# Nanobody variants against a Rhodobacterales aldehyde-activating protein

Target, an aldehyde-activating protein from Rhodobacterales: MTMAGTTEGGCLCGKVRYTLATAPECYGACHCGMCRKFSGGIELGLEVPPGGITWTGEENIGTFSSSEWAERGFCKLCGSSLYWKLTAEGPMQGLLSLSAGSLDSLEGLTFNNEVYVDHMQGDHAFADNDKRNRMTEADVMAMVAAGGEAH

Starting nanobody, numbered sequentially along the chain: QVQLQESGGGLVQPGGSLRLSCAASGFTISDYNMYWVRQAPEKGLEWVSTISAKTGKAYYKDSVKGRFTVSRDNAKNTLYLQMNSLKPEDAAQYYCAKGGEEYFLFGFMYYLLKYRGQGTQVTVSS

Every structure and outcome here comes from computational prediction, and none from an assay.

## 1. Y59M and F104L

The starting nanobody is the first template. Its CDR2 residue Y59 lies against target A142, A145 and A146 and hydrogen-bonds to E149, while F104 in CDR3 touches target E47, M92 and L95. The predicted effect of Y59M with F104L is that binding gets weaker.

The mutant cannot be placed reliably on the target. Losing either aromatic ring could be responsible, and the template stays as it is.

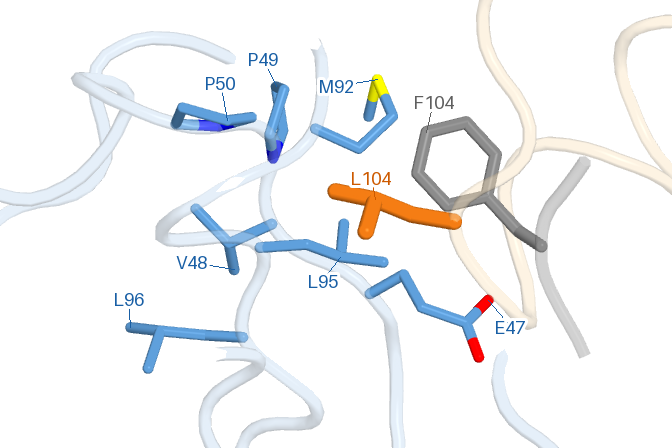
F104L laid onto the template's pose, with the old side chain gray, the new one orange and target residues, including E47, M92 and L95, blue. These views use one predicted model apiece and draw its polar contacts as dashes; a bond that most other predictions lack is treated as absent in the text.

## 2. Y103G

Binder Y103, in CDR3, rests on target G147. Of the two, the template and the Y103G mutant, neither is predicted to be the better binder.

G103 only grazes target E47. Elsewhere, binder N33 gains a hydrogen bond to the backbone of target A146, and binder F104 gains a backbone hydrogen bond to target E47 and contact with W84. Binder K54 leaves target A150. The tyrosine seems to contribute little in this setting, or these shifts offset its loss. The template keeps Y103.

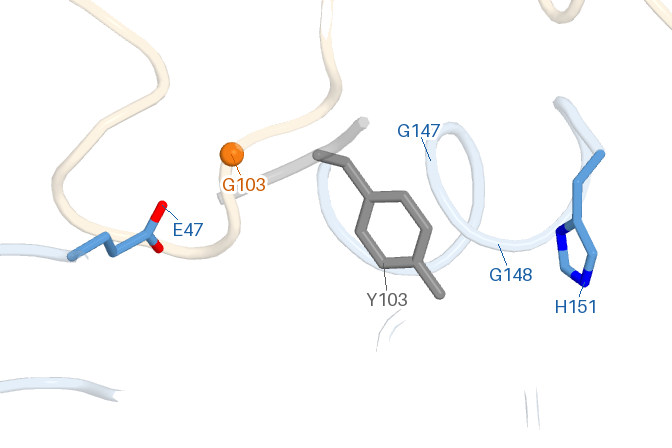
Y103G beside target E47, G147, G148 and H151.

## 3. N33Q and L105H

N33 in CDR1 just brushes target A146 and G147. L105 in CDR3 sits against target V115 and V140, and its backbone hydrogen-bonds to E47 and N113. When N33Q and L105H are introduced into the template, predicted binding declines.

No dependable arrangement emerges, and neither substitution is kept. A polar histidine may suit the valine surface poorly, although a cost from N33Q cannot be excluded.

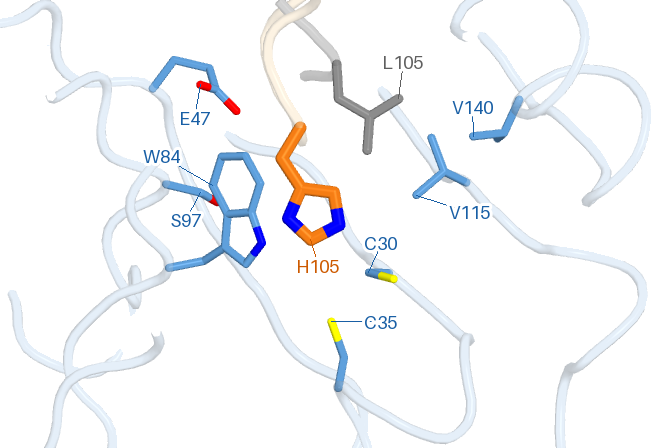
L105H among target residues including E47, W84, V115 and V140.

## 4. Y103L and M109N

In the binder's CDR3, Y103 touches target G147 and M109 lies on target N133. If Y103L and M109N are engineered into this binder, the target is expected to find it a looser partner.

The mutant's contacts are uncertain. Since position 103 tolerates glycine, the shorter, polar side chain at 109 is a plausible cause, but leucine could bring its own misfit. The template is unchanged.

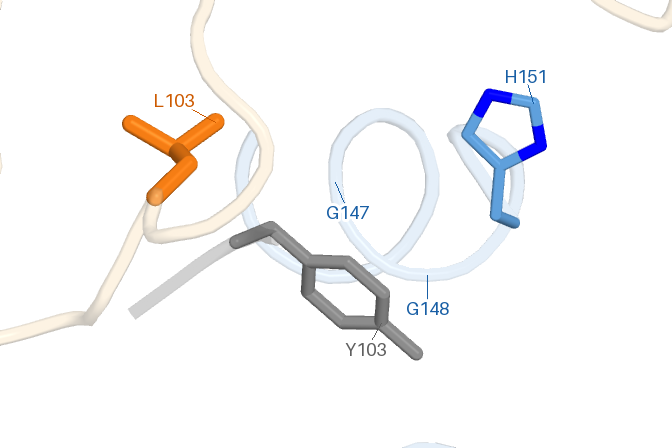
Y103L near target G147, G148 and H151.

## 5. L105Y and F106L

Binder L105 contacts target V115 and V140, and binder F106 fits against target G28, A29, C30, G45, E47 and V115. Both make backbone hydrogen bonds to target E47 and N113. Should the binder carry L105Y and F106L, its computed affinity falls.

The prediction settles on no clear complex, and the pair is dropped. Extra bulk at 105, a missing ring at 106, or both may unseat this hydrogen-bonded stretch of CDR3.

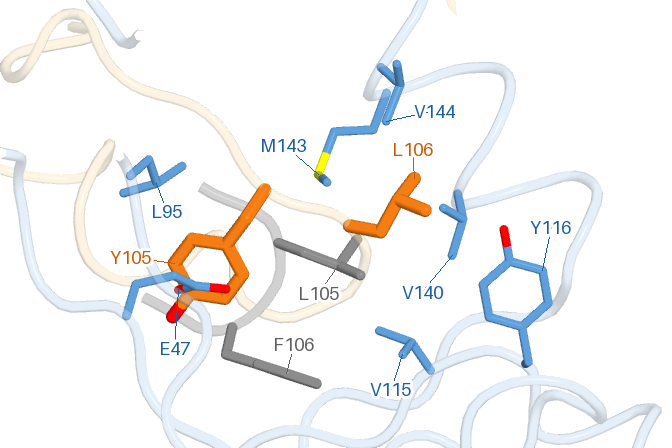
L105Y and F106L laid onto the template's pose, with target E47, V115, V140 and M143.

## 6. F104R

Binder F104 lies against target E47, M92 and L95. The predicted effect of F104R is that binding gets stronger.

R104 makes only glancing contact with target E25 and E47, while binder Y103 moves onto target M92 and L95. Arginine probably suits the nearby negative charges, though no salt bridge appears, and its neighbour covers the hydrophobic patch that phenylalanine vacates. This mutant becomes the template.

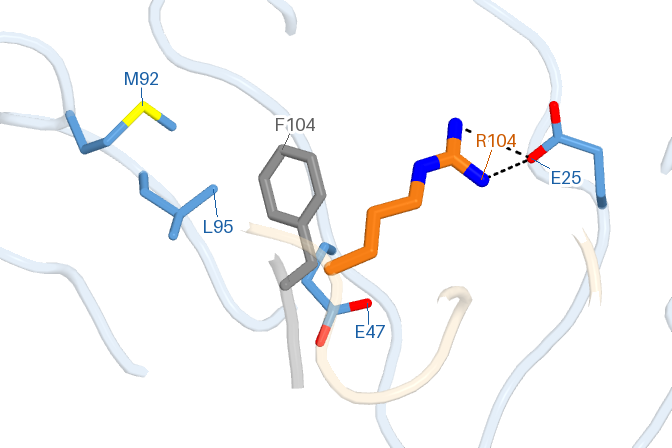
F104R with target E25, E47, M92 and L95.

## 7. Y59S and E102L

Binder Y59 spans target A142, A145 and A146 and hydrogen-bonds to E149. E102 in CDR3 touches target G147 and A150. Between the template and the Y59S/E102L mutant, the template is predicted to bind far better, and it stays.

The mutant has no trustworthy placement. Serine retains a hydroxyl but is probably too short to cover the target helix and reach E149. The share due to E102L is unknown.

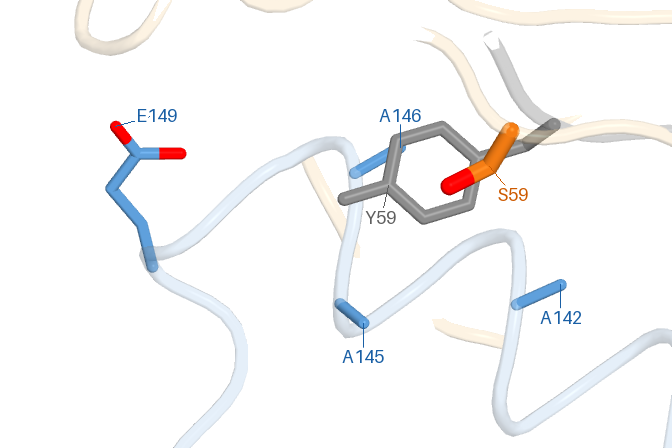
Y59S facing target A142, A145, A146 and E149.

## 8. Y35F and T50V

Y35 in CDR1 contacts target M143, and T50 in CDR2 contacts A146 on the same target helix. When Y35F and T50V enter the template, modelled binding declines sharply.

No reliable structure results, and neither is retained. Each substitution removes a hydroxyl while roughly preserving shape. Those groups might organize the binder's own surface, but the contacts with the target do not explain so large a loss.

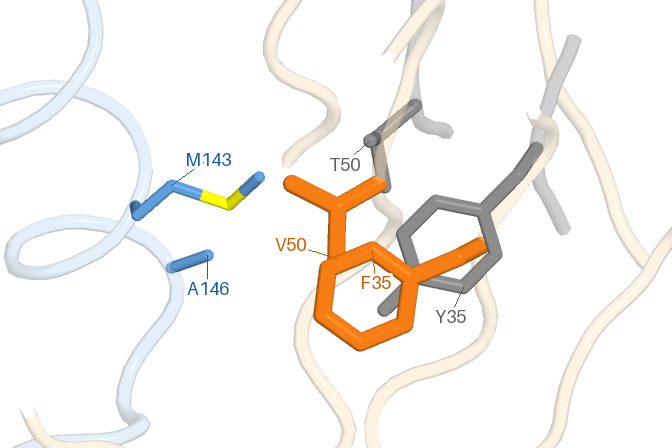
Y35F and T50V beside target M143 and A146.

## 9. F106L and F108T

Binder F106 nestles against target G28, A29, C30, G45, L46 and E47, with a backbone hydrogen bond to E47. Further along CDR3, F108 touches target M143. With F106L and F108T built in, the target is expected to find the binder a far looser partner.

The new contacts cannot be assigned, and the template stands. Both replacements are smaller and nonaromatic, so lost packing is a likely cause. F106L also features in mutant 5, but neither mutant isolates it.

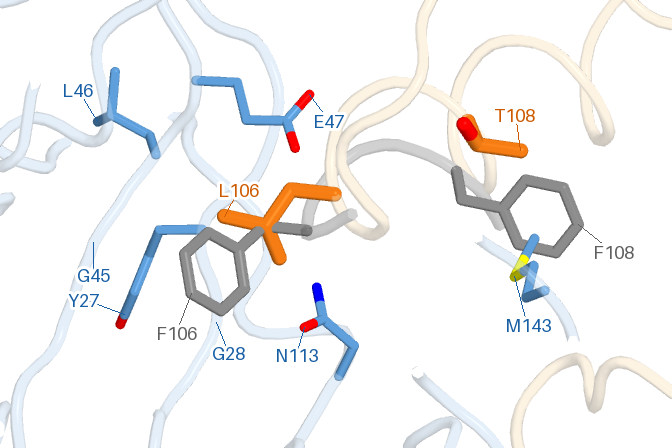
F106L and F108T with target residues including G28, G45, E47 and M143.

## 10. Y59M

Binder Y59, which covers target A142, A145 and A146 and hydrogen-bonds to E149, now changes alone. Should the binder carry Y59M, its predicted affinity falls steeply.

The complex is again poorly defined, but this loss belongs to a single substitution. Hydrophobicity alone appears insufficient: methionine has neither a flat ring to lay over the alanines nor a hydroxyl for the glutamate. Y59 stays.

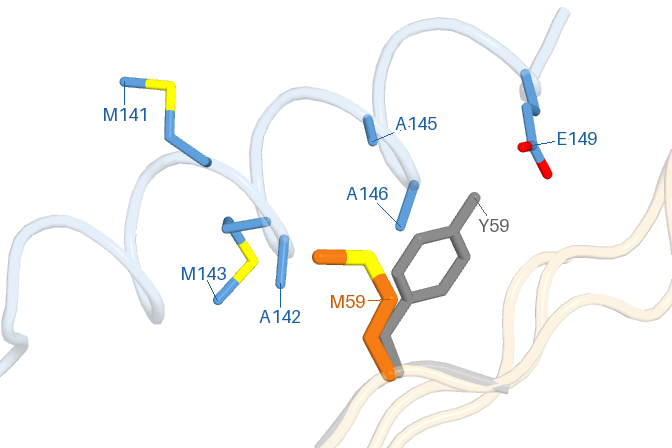
Y59M laid onto the template's pose, alongside target A142, A145, A146 and E149.

## 11. A53G and Y110N

A53 in CDR2 has no lasting contact with the target, while Y110 in CDR3 leans on target E25 and C26. The computed effect of A53G with Y110N is that binding gets much stronger.

G53 likewise makes no consistent contact. N110 stays against target C26 and hydrogen-bonds to E25 and N112, and binder K114 gains a salt bridge with target E25. The compact amide may let this polar network form, although an indirect contribution from glycine is possible. Both substitutions join F104R in the template.

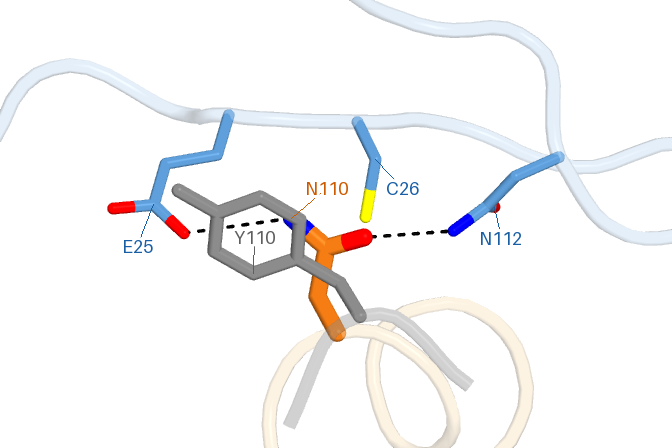
Y110N with target E25, C26 and N112.

## 12. R104F and N110Y

Binder R104 now rests on target E47, and binder N110 touches target C26 and hydrogen-bonds to E25 and N112. R104F and N110Y restore the starting residues while leaving G53. Of the template and this mutant, the better predicted binder is the template, by a wide margin.

F104 contacts target E47, P49 and L95. Y110 lies on target E25 without the asparagine's hydrogen bonds, and binder K114 loses its salt bridge. G53 thus seems unable to sustain the gains by itself. R104 and N110 remain.

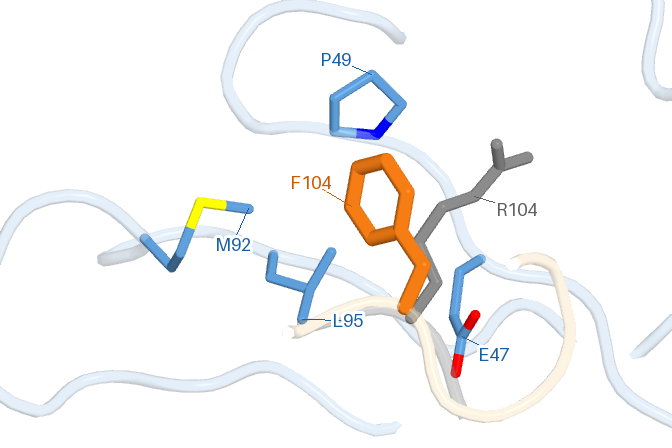
R104F near target E47, P49, M92 and L95.

## 13. F106V

Binder F106 contacts target G28, A29, C30, G45, E47 and V115, with backbone hydrogen bonds to E47 and N113. When F106V is introduced into the template, predicted binding declines greatly.

V106 keeps those hydrogen bonds, but its packing shrinks to target G28. Binder R104 comes off target E47, binder K114 loses its salt bridge to target E25, and binder D62 sits near the like-charged target D139. The ring apparently fills a glycine-lined hollow that valine cannot, and may steady the wider interface. F106 is retained.

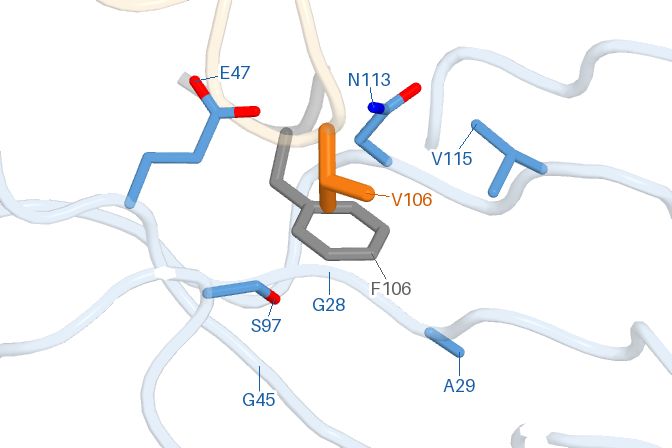
F106V among target residues including G28, A29, G45, E47 and V115.

## 14. R104L and M109F

Binder R104 touches target E47, and binder M109 touches target N133. If R104L and M109F are engineered in, the target is predicted to find the binder a looser partner.

L104 contacts target L95 and makes a backbone hydrogen bond to E47, and F109 stays on target N133. Binder F106 and N110 add packing against target N113 and E25, respectively, but binder K114 loses its salt bridge. The added contacts may not repay a poorer charge match, though the substitutions' effects cannot be separated. Neither is carried forward.

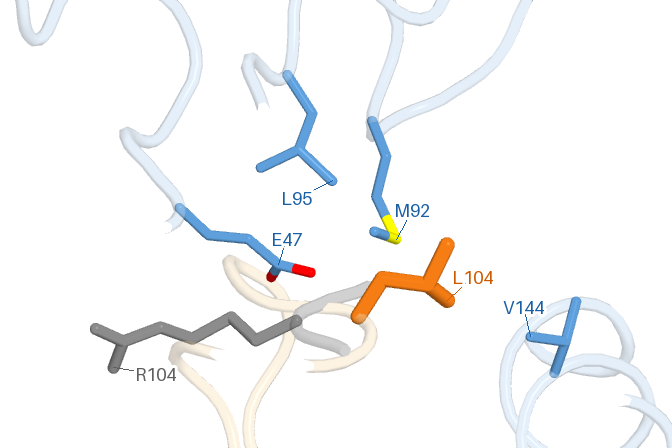
R104L with target E47, M92, L95 and V144.

## 15. Y103W and F108L

Binder Y103 lies on target M92 and L95, and binder F108 on target M143. Should the binder carry Y103W and F108L, its modelled affinity rises.

W103 keeps the tyrosine's contacts and extends to target E47 and P49. L108 still meets target M143, and binder N33 gains contact with target A150. The larger ring plausibly covers more of the patch while leucine suffices at 108, but neither substitution is tested alone. Both are kept.

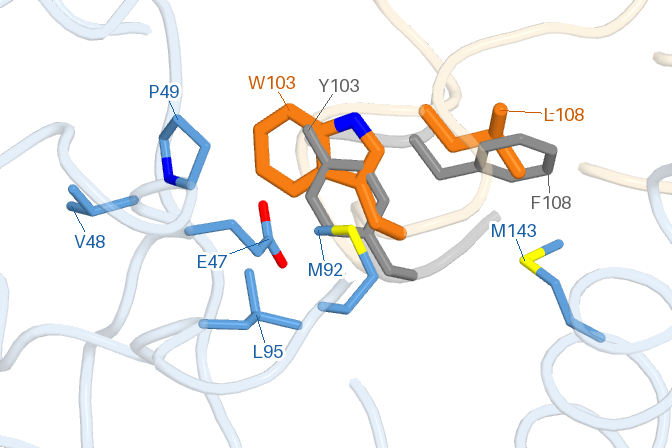
Y103W and F108L with target E47, P49, M92, L95 and M143.

## What the target wants from a binder

Mutant 15 ranks highest and is predicted to bind far better than the starting nanobody, with a confidently modelled interface. It carries A53G, Y103W, F104R, F108L and Y110N.

Final sequence: QVQLQESGGGLVQPGGSLRLSCAASGFTISDYNMYWVRQAPEKGLEWVSTISGKTGKAYYKDSVKGRFTVSRDNAKNTLYLQMNSLKPEDAAQYYCAKGGEEWRLFGLMNYLLKYRGQGTQVTVSS

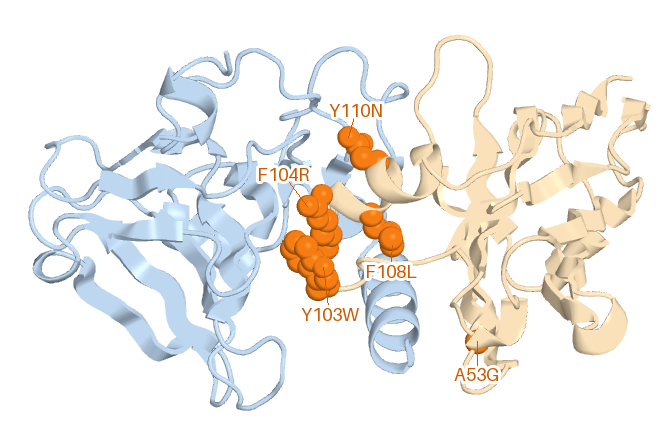
The whole final complex, with the target pale blue, the binder pale orange and side chains that differ from the start as orange spheres.

The predictions favor aromatic anchors at binder positions 59 and 106, each supported by a single substitution. Y59 lays its ring along the target's alanine-rich helix and hydrogen-bonds to E149. F106 fills the space by target G28 and G45, within a stretch of CDR3 whose backbone binds target E47 and N113.

Near the target's acidic E25 and E47, they favor polar and positive binder residues: arginine at 104, asparagine at 110 (introduced with G53), and K114 placed to form a salt bridge. Nonpolar surfaces appear best served by a large aromatic at binder 103 over target M92 and L95 once R104 is present, leucine at binder 105 against target V115, and a hydrophobic residue such as leucine at binder 108 against target M143.

The predictions most clearly disfavor replacing binder Y59 or F106 with nonaromatic side chains. On the less direct evidence of paired substitutions, they also argue against histidine or tyrosine at 105, small polar residues at 108 or 109, leucine at 104, and removing the hydroxyls of Y35 and T50 together.